Student: The target is pathogenesis-related leaf protein 4 from tomato, and the binder is an antibody Fv.

Target: QNSPQDYLAVHNDARAQVGVGPMSWDANLASRAQNYANSRAGDCNLIHSGAGENLAKGGGDFTGRAAVQLWVSERPDYNYATNQCVGGKMCGHYTQVVWRNSVRLGCGRARCNNGWWFISCNYDPVGNWVGERPY

Starting design: VH: EVQLVQSGAEVKKPGESLKISCKGSGYTSITFYIGWVRQMPGKGLEWMGMIFMHNSDTRYSPSFQGQVTISADKSITTAYLQWSSLKASDTAMYYCARSEPTVTKPTVDPWGQGTLVTVSS VL: DIVMTQTPLSSPVTLGQPASISCRSSQSLLNIYGIQLLSWLQQRPGQPPRLLIYKASNRFSGVPDRFSGSGAGTDFTLKISRVEAEDVGVYYCMQLLQRPLTFGGGTKVEIK

Modelled complex:
């Protein structure tokens, strides 16, 4: 499953939980994300191509919903009061998901040579300004 | 073609108010930031602040907080920079620019042509 | 606030010779995505600034390949391999990691 709704549903549910507005799909961002995912299919390495990008990879039936759920699963690792990730853990995928001013979303998925899936989502405007809260 | 077009040059006296504009054209949406940059005569560039056109969320440089007002009218894709009471030291060129980090596009492009503001008695 | 320091302040250059401009930031400009959030701008006399380089080393569309950017962390360089008459102007580095956005003080390139 890799439809725009698969990505949007999980993003917008997480955003609603913290009182921020929904994202809408952007075909240009999706095209960029798909092209980048295709370019990584050879090595499947999670190397960023730009700011405002969440990456994931997974084996088996790694769906768009599963990728976004993985990013949202960082929520317990984000401390809103201090605006910090807990104990050196990663929380920046989650904060991008719920970033209030990131209102356009585009994602793509590619099958890697090793049989895994590589997923990229692009966000515009870019979130995760240093020192700022997502909402 | 995406462009930012600024209002024309202004000659004002100290104490007068002023509102200058930056109008975007060629955009199909308003989900972007407009930043304002001051350049005093013979000096470098100073970031004054920025506004997210979609919801008017505004950030100011500490040096300009309380000194100017940045606002927007999203129905006409226009950002504004405004003084309630001009000082001679406000004499400068004022630029607007799309200023944000970008996934797909550079963060300080395009720039408006500039608005020269002259404040003298 | 991130302080951006440029050197030199002025770079008179013989036509056709290289120019090199340094920019140093008070803290690393590397974001959590591994991207250097450093841009270079050119301002020709009487004109608005224009983007030359983004993400420290990527040339913006329409920028001649004689312009190149390099560097990482706190140390960045803009090079012009062969200065042409149209390259006269002031060059600024700019960080986009955190607000307030900040500029270097500028470097004037001129033909001697």
């Amino acid at each position: 499953q890799n439809s725009p709704q698969d990505y949007l549903a999980v993003h917008n549910d997480a955003r609603a939980q913290v009182g921020v507005g929904p994202m809408s799909w952007d075909a240009n961002l999706a095209s960029r994300a798909q092209n980048y995912a295709n370019s990584r299919a050879g090595d499947c390495n999670l190397i960023h191509s730009g700011a405002g990008e969440n990456l994931a990879k997974g084996g088996g039936d790694f769906t768009g919903r599963a990728a976004v759920q993985l990013w949202v699963s960082e929520r317990p690792d984000y401390n809103y009061a201090t605006n910090q990730c807990v104990g050196g853990k990663m929380c920046g995928h989650y904060t991008q998901v719920v970033w209030r001013n990131s209102v356009r979303l585009g994602c793509g998925r590619a099958r890697c040579n090793n049989g895994w899936w590589f997923i990229s989502c692009n966000y515009d405007p870019v979130g995760n300004w240093v020192g700022e809260r997502p909402y | 073609e995406v462009q930012l077009v600024q209002s024309g040059a202004e000659v004002k006296k100290p104490g007068e108010s002023l509102k200058i504009s930056c109008k975007g054209s060629g955009y199909t949406s308003i989900t972007f930031y407009i930043g304002w940059v001051r350049q005093m005569p013979g000096k470098g560039l100073e970031w004054m602040g920025m506004i997210f056109m979609h919801n008017s969320d505004t950030r100011y440089s500490p040096s300009f907080q309380g000194q100017v007002t940045i606002s927007a009218d999203k129905s006409i894709t226009t950002a504004y920079l405004q003084w309630s009471s001009l000082k001679a030291s406000d004499t400068a060129m004022y630029y607007c620019a799309r200023s944000e980090p970008t996934v797909t596009k550079p963060t300080v492009d395009p720039w408006g042509q500039g608005t020269l503001v002259t404040v003298s008695s | 606030d991130i302080v951006m320091t440029q050197t030199p302040l002025s770079s008179p250059v013989t036509l056709g010779q290289p120019a090199s401009i340094s920019c140093r930031s008070s803290q690393s400009l590397l974001n959590i995505y591994g991207i250097q959030l450093l841009s270079w701008l050119q301002q020709r006399p009487g004109q608005p600034p224009r983007l030359l380089i983004y993400k420290a080393s990527n040339r913006f569309s329409g920028v001649p390949d004689r312009f190149s950017g390099s560097g990482a962390g706190t140390d960045f360089t803009l090079k012009i391999s062969r200065v042409e008459a149209e390259d006269v102007g002031v060059y600024y580095c700019m960080q986009l990691l955190q607000r307030p956005l900040t500029f270097g003080g500028g470097t004037k390139v001129e033909i001697k």

Where does the antibody sit?

Tutor: It covers a patch mixing charged residues, including target R32, D124 and E132, with nonpolar ones, including target V103, P125, V126 and W129. Numbering runs sequentially along each chain. The structures and each mutation's effect come from computational predictions, not measurements.

Student: The first trial is heavy T104H, in CDR-H3, where threonine rests against target R32. What happens?

Tutor: It is predicted to destabilize the complex and is dropped. Histidine keeps the packing and adds a hydrogen bond to R32, but packing against target N122 and N128 is lost elsewhere. The ring may shift the surrounding fit.

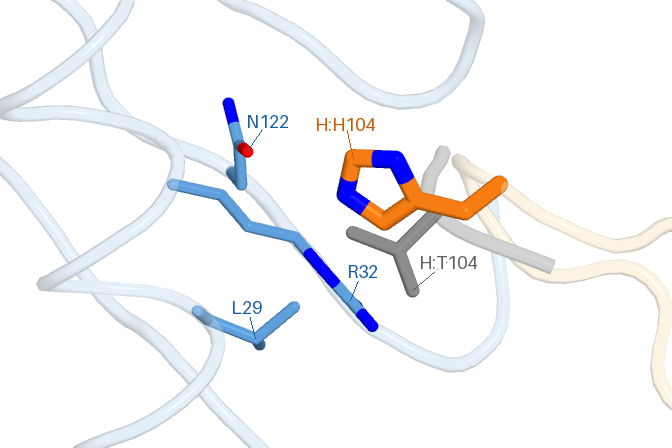
Heavy T104H near target L29, R32 and N122, with the old side chain gray, the new one orange and target residues blue. Dashes in these pictures mark polar contacts in a single prediction; a bond that most other predictions lack is treated as absent in the text.

Student: What about heavy T102S, T104D and P106F together? T102 grazes target A51 and V126, T104 touches target R32, and P106 has no stable contact.

Tutor: They bring a slight predicted gain and become the best design so far. D104 forms a salt bridge with R32, F106 lies against A51 and V126, and S102 makes only faint contact. Charge pairing and added packing may both help, but neither is isolated.

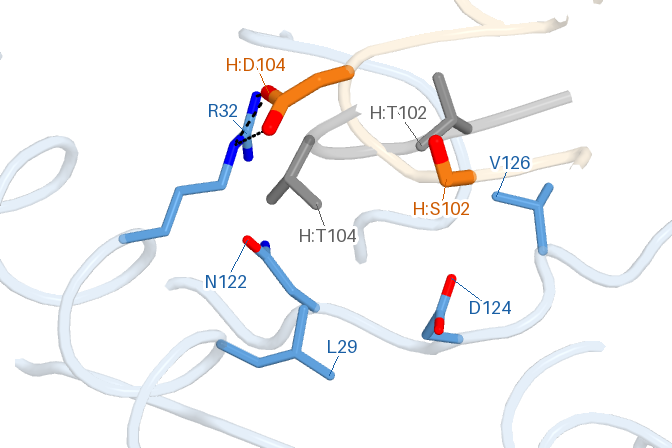
Heavy T104D and T102S with target L29, R32, N122, D124 and V126.

Student: Light L101, in CDR-L3, touches target W129. How does L101V fare?

Tutor: The prediction is about level, so leucine stays. The shorter valine loses W129 while heavy F106 gains contact with it, perhaps compensating.

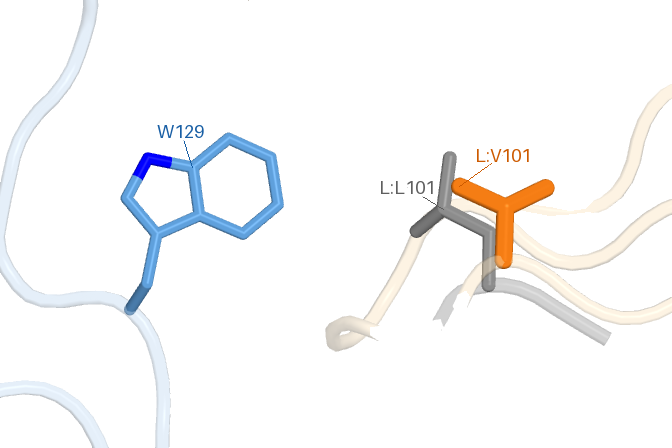
Light L101V with target W129.

Student: Heavy V103 meets target R32, G50 and N122, and shares a backbone hydrogen bond with target A51. What does V103F do?

Tutor: It is inferior by the score. Phenylalanine also reaches target S49 and E53, but heavy D104 loses its salt bridge to R32. The ring may be too bulky here, and valine stays.

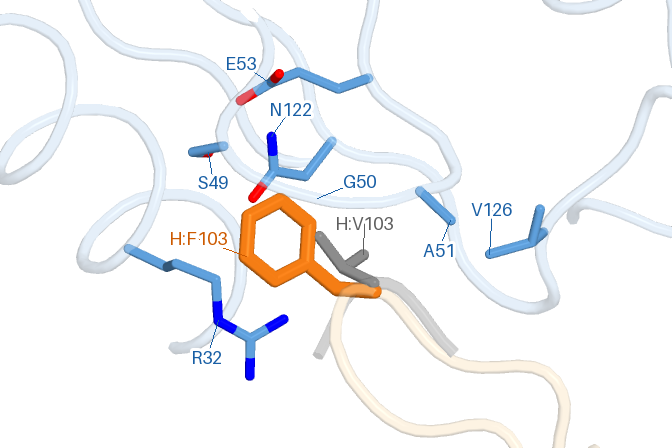
Heavy V103F among target R32, S49, G50, A51, E53 and N122.

Student: Heavy E100, in CDR-H3, currently has no lasting contact. What comes of E100K?

Tutor: The mutation is predicted to stabilize the complex and is carried forward. Lysine makes a salt bridge with target D124. In the starting design, glutamate sits near that same acid, so complementary charge is the likely reason.

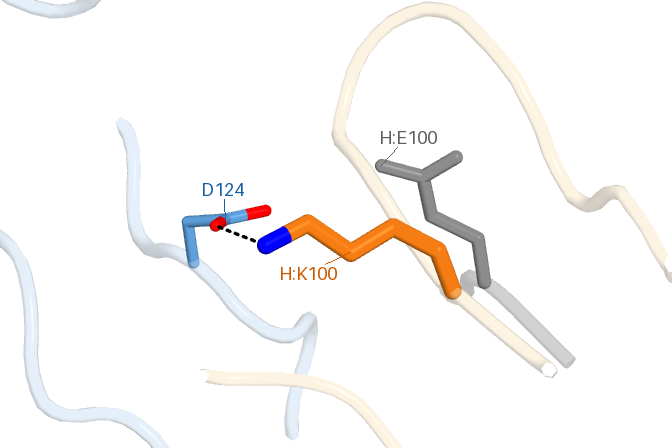
Heavy E100K with target D124.

Student: And heavy H54Y, in CDR-H2, where histidine only brushes target V103?

Tutor: It is slightly superior by the score and is kept. Tyrosine settles against that valine, and heavy D57 gains packing with target N101. The larger ring probably covers the nonpolar surface better.

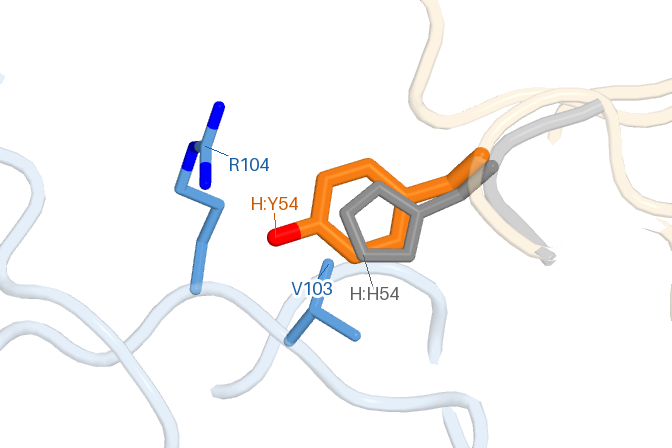
Heavy H54Y with target V103 and R104.

Student: Light R99, in CDR-L3, lies against target W129 and forms a salt bridge with target E132. What about R99I?

Tutor: The predicted loss is large, so arginine stays. Isoleucine touches both residues but cannot pair with the acid's charge, which likely matters. The bridge from heavy D104 to target R32 also disappears.

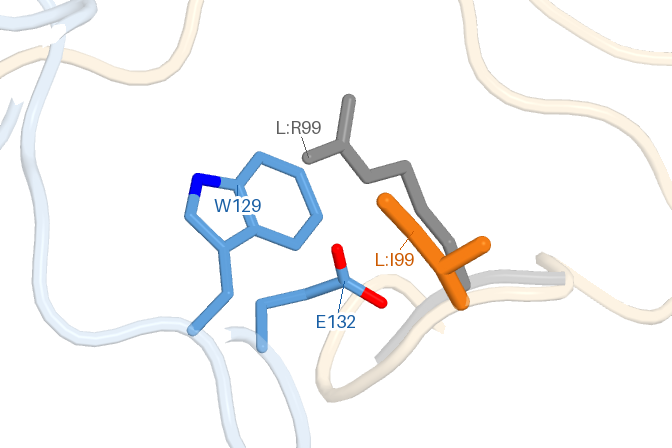
Light R99I with target W129 and E132.

Student: How do heavy I30T, Y54H and V103F do together? I30 has no stable contact, Y54 touches the target's V103, and heavy V103 meets target R32, A51 and N122.

Tutor: They are predicted to destabilize the complex, and none is kept. T30 stays out of steady contact, H54 only skims the target valine, and F103 trades N122 for target S49 and G50. Heavy D104 also loses its bridge. The earlier single mutations suggest that both H54 and F103 contribute.

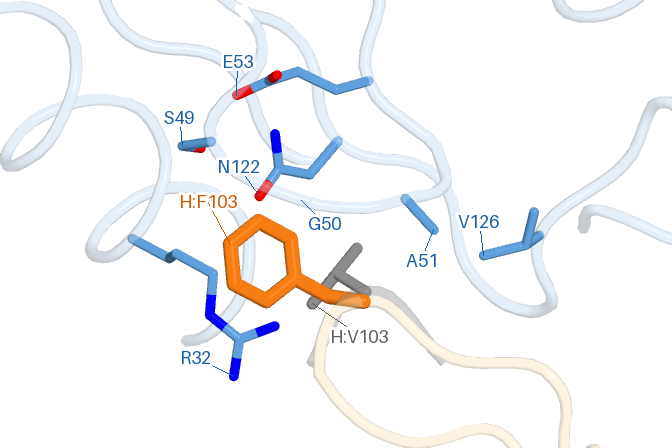
Heavy V103F near target R32, S49, G50, A51 and N122.

Student: What does heavy V103W do, replacing the valine beside target R32 and N122?

Tutor: It is far inferior by the score and is discarded. Tryptophan reaches target S49 but loses N122, and heavy D104's salt bridge breaks. The double ring probably needs more room than this site offers.

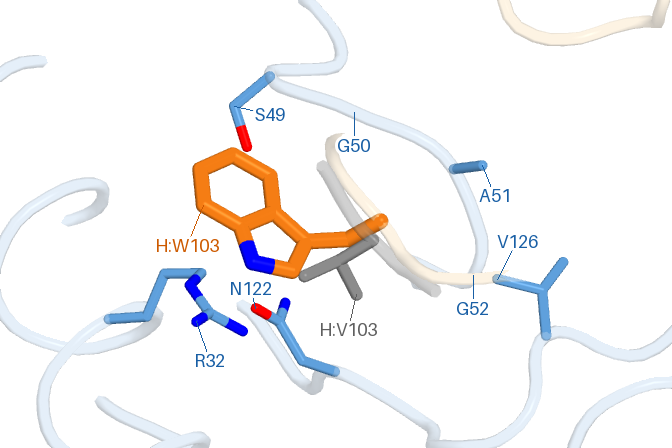
Heavy V103W among target R32, S49, A51, G52 and N122.

Student: And heavy V103F alone, on the best design so far, where valine has those same contacts?

Tutor: Again there is a predicted loss. Phenylalanine keeps those contacts and adds target S49 and G50, and this time heavy D104's bridge survives. Breaking it therefore cannot be the whole explanation. Poor fit remains plausible, though the contacts do not show it.

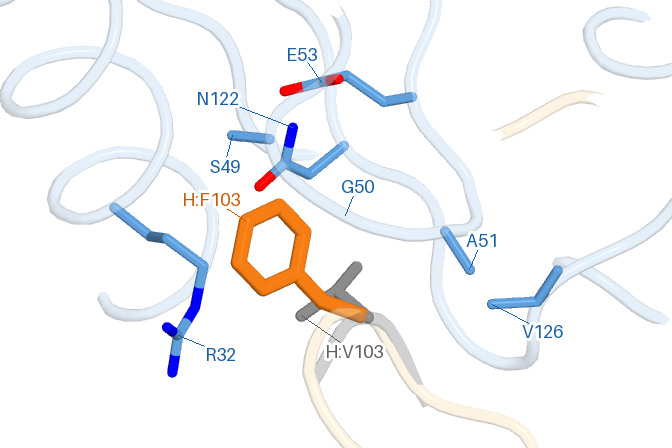
Heavy V103F with target R32, S49, G50, A51 and N122.

Student: Light Q36, in CDR-L1, makes no consistent target contact. What follows from Q36N?

Tutor: The prediction hardly moves, and glutamine stays. Asparagine does not engage the target either, which probably explains why.

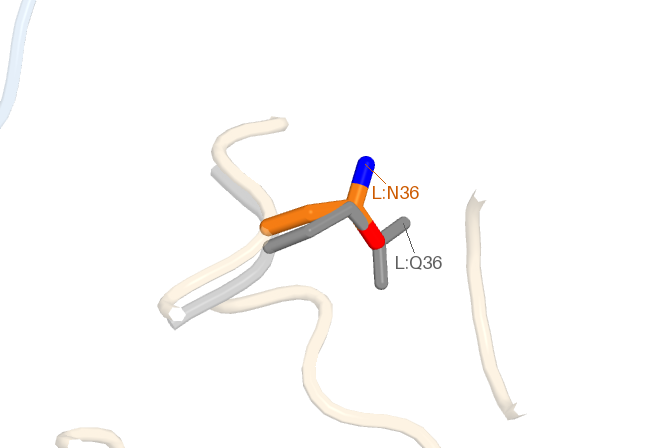
Light Q36N, with no target residue close enough to draw.

Student: What about heavy V103Y, again at the valine touching target R32 and N122?

Tutor: Tyrosine is predicted to destabilize the complex and is not kept. It preserves that packing and the backbone bond to target A51, and adds a hydrogen bond to target S49. Every aromatic tried here loses to valine, suggesting that compact shape matters more than extra contacts.

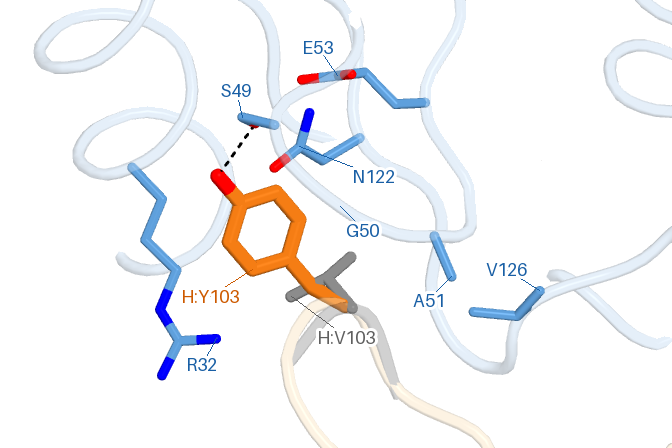
Heavy V103Y with target R32, S49, A51 and N122.

Student: Next come heavy N55L, heavy P101S and light R99S. N55 hydrogen-bonds to target N101, P101 has a backbone bond to target V126, and R99 engages target W129 and E132. What results?

Tutor: The combination is inferior by the score and is dropped. L55 exchanges its hydrogen bond for packing against target R100, S101 keeps the backbone bond, and light S99 scarcely reaches its partners. Salt bridges from light position 99 and heavy K100 both vanish, a likely cost, though the mutations' effects cannot be separated.

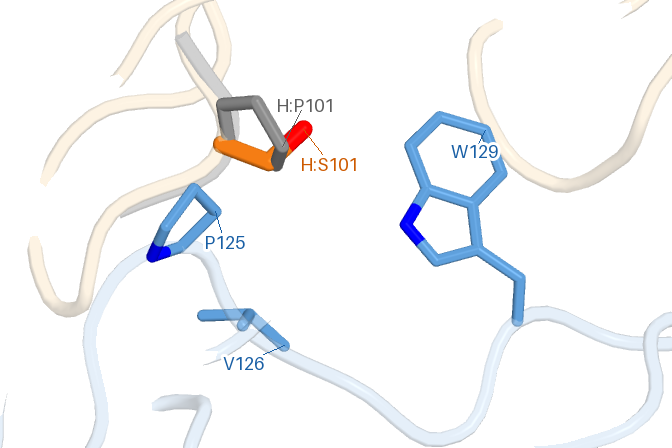
Heavy P101S with target P125, V126 and W129.

Student: How about heavy F52N, heavy N55D and light N31Y? F52 covers target N101, V103 and P125, N55 bonds to target N101, and N31 grazes target A51.

Tutor: They give a large predicted loss and are discarded. The antibody can no longer be placed reliably, so its new contacts are unknown. Removing the aromatic cover at heavy position 52 is one possible cause among the three.

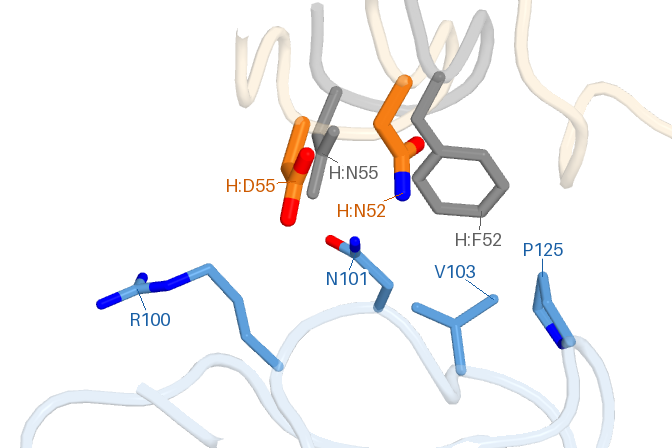
Heavy F52N and N55D with target R100, N101, V103 and P125.

Student: Heavy S99, in CDR-H3, has no persistent target contact. What does S99L do?

Tutor: It gives a predicted gain and joins the best design so far. Leucine reaches target W129, heavy F106 moves from target A51 onto W129, and heavy T31 gains a hydrogen bond to target D124. Fuller nonpolar packing around the tryptophan is the likely benefit.

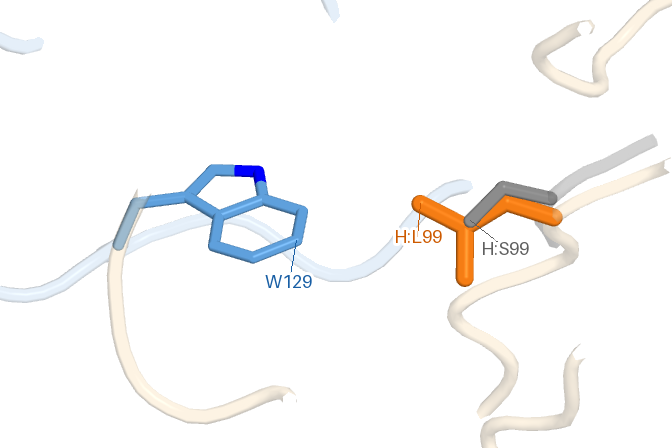
Heavy S99L with target W129.

Student: And light Q36N on this background, where glutamine still has no steady partner?

Tutor: It is essentially unchanged by the score, so glutamine remains. Heavy R59 gains packing with target E132, but asparagine itself still appears too distant to matter.

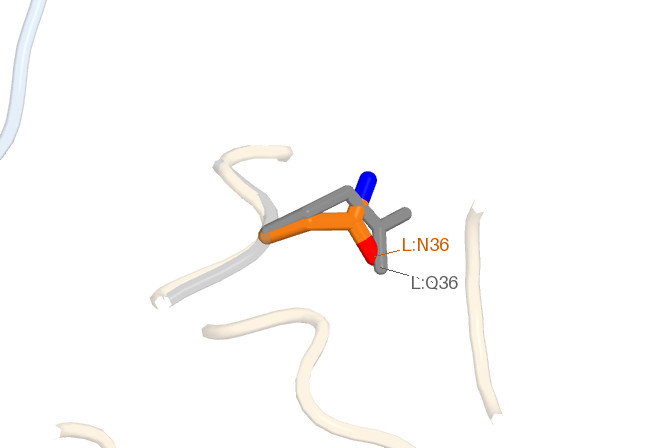
Light Q36N, with no target residue near enough to show.

Student: Which design is best overall?

Tutor: The one carrying heavy H54Y, S99L, E100K, T102S, T104D and P106F, with the light chain unchanged. It is far superior to the start by the score, and its interface is predicted with confidence.

Final design: VH: EVQLVQSGAEVKKPGESLKISCKGSGYTSITFYIGWVRQMPGKGLEWMGMIFMYNSDTRYSPSFQGQVTISADKSITTAYLQWSSLKASDTAMYYCARLKPSVDKFTVDPWGQGTLVTVSS VL: DIVMTQTPLSSPVTLGQPASISCRSSQSLLNIYGIQLLSWLQQRPGQPPRLLIYKASNRFSGVPDRFSGSGAGTDFTLKISRVEAEDVGVYYCMQLLQRPLTFGGGTKVEIK

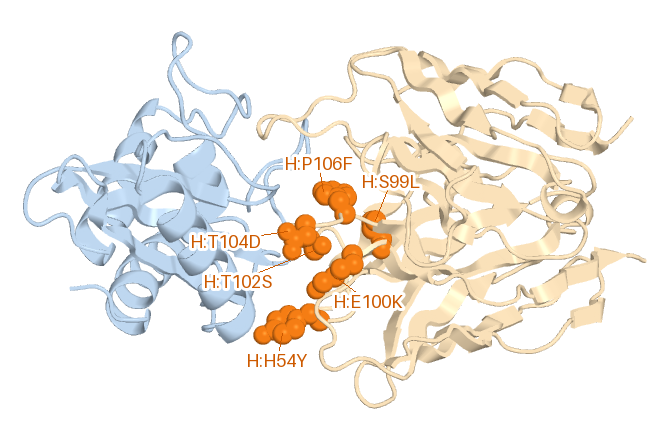
The final complex, with the target pale blue, the binder pale orange and side chains differing from the start as orange spheres.

Student: What does this target want from a binder?

Tutor: The predictions favor complementary charges: lysine at heavy 100 for target D124, arginine at light 99 for target E132 and, less certainly, aspartate at heavy 104 for target R32. They favor nonpolar packing around target W129, from heavy L99 and possibly heavy F106, and slightly prefer heavy Y54 over the target's V103. Heavy F52 and N55 look worth keeping beside target N101, although they change only in combined trials. Heavy position 103 does best as a compact valine among the residues tried. Aromatic rings there, and removing the positive charge at light 99, are the clearest things the predictions disfavor.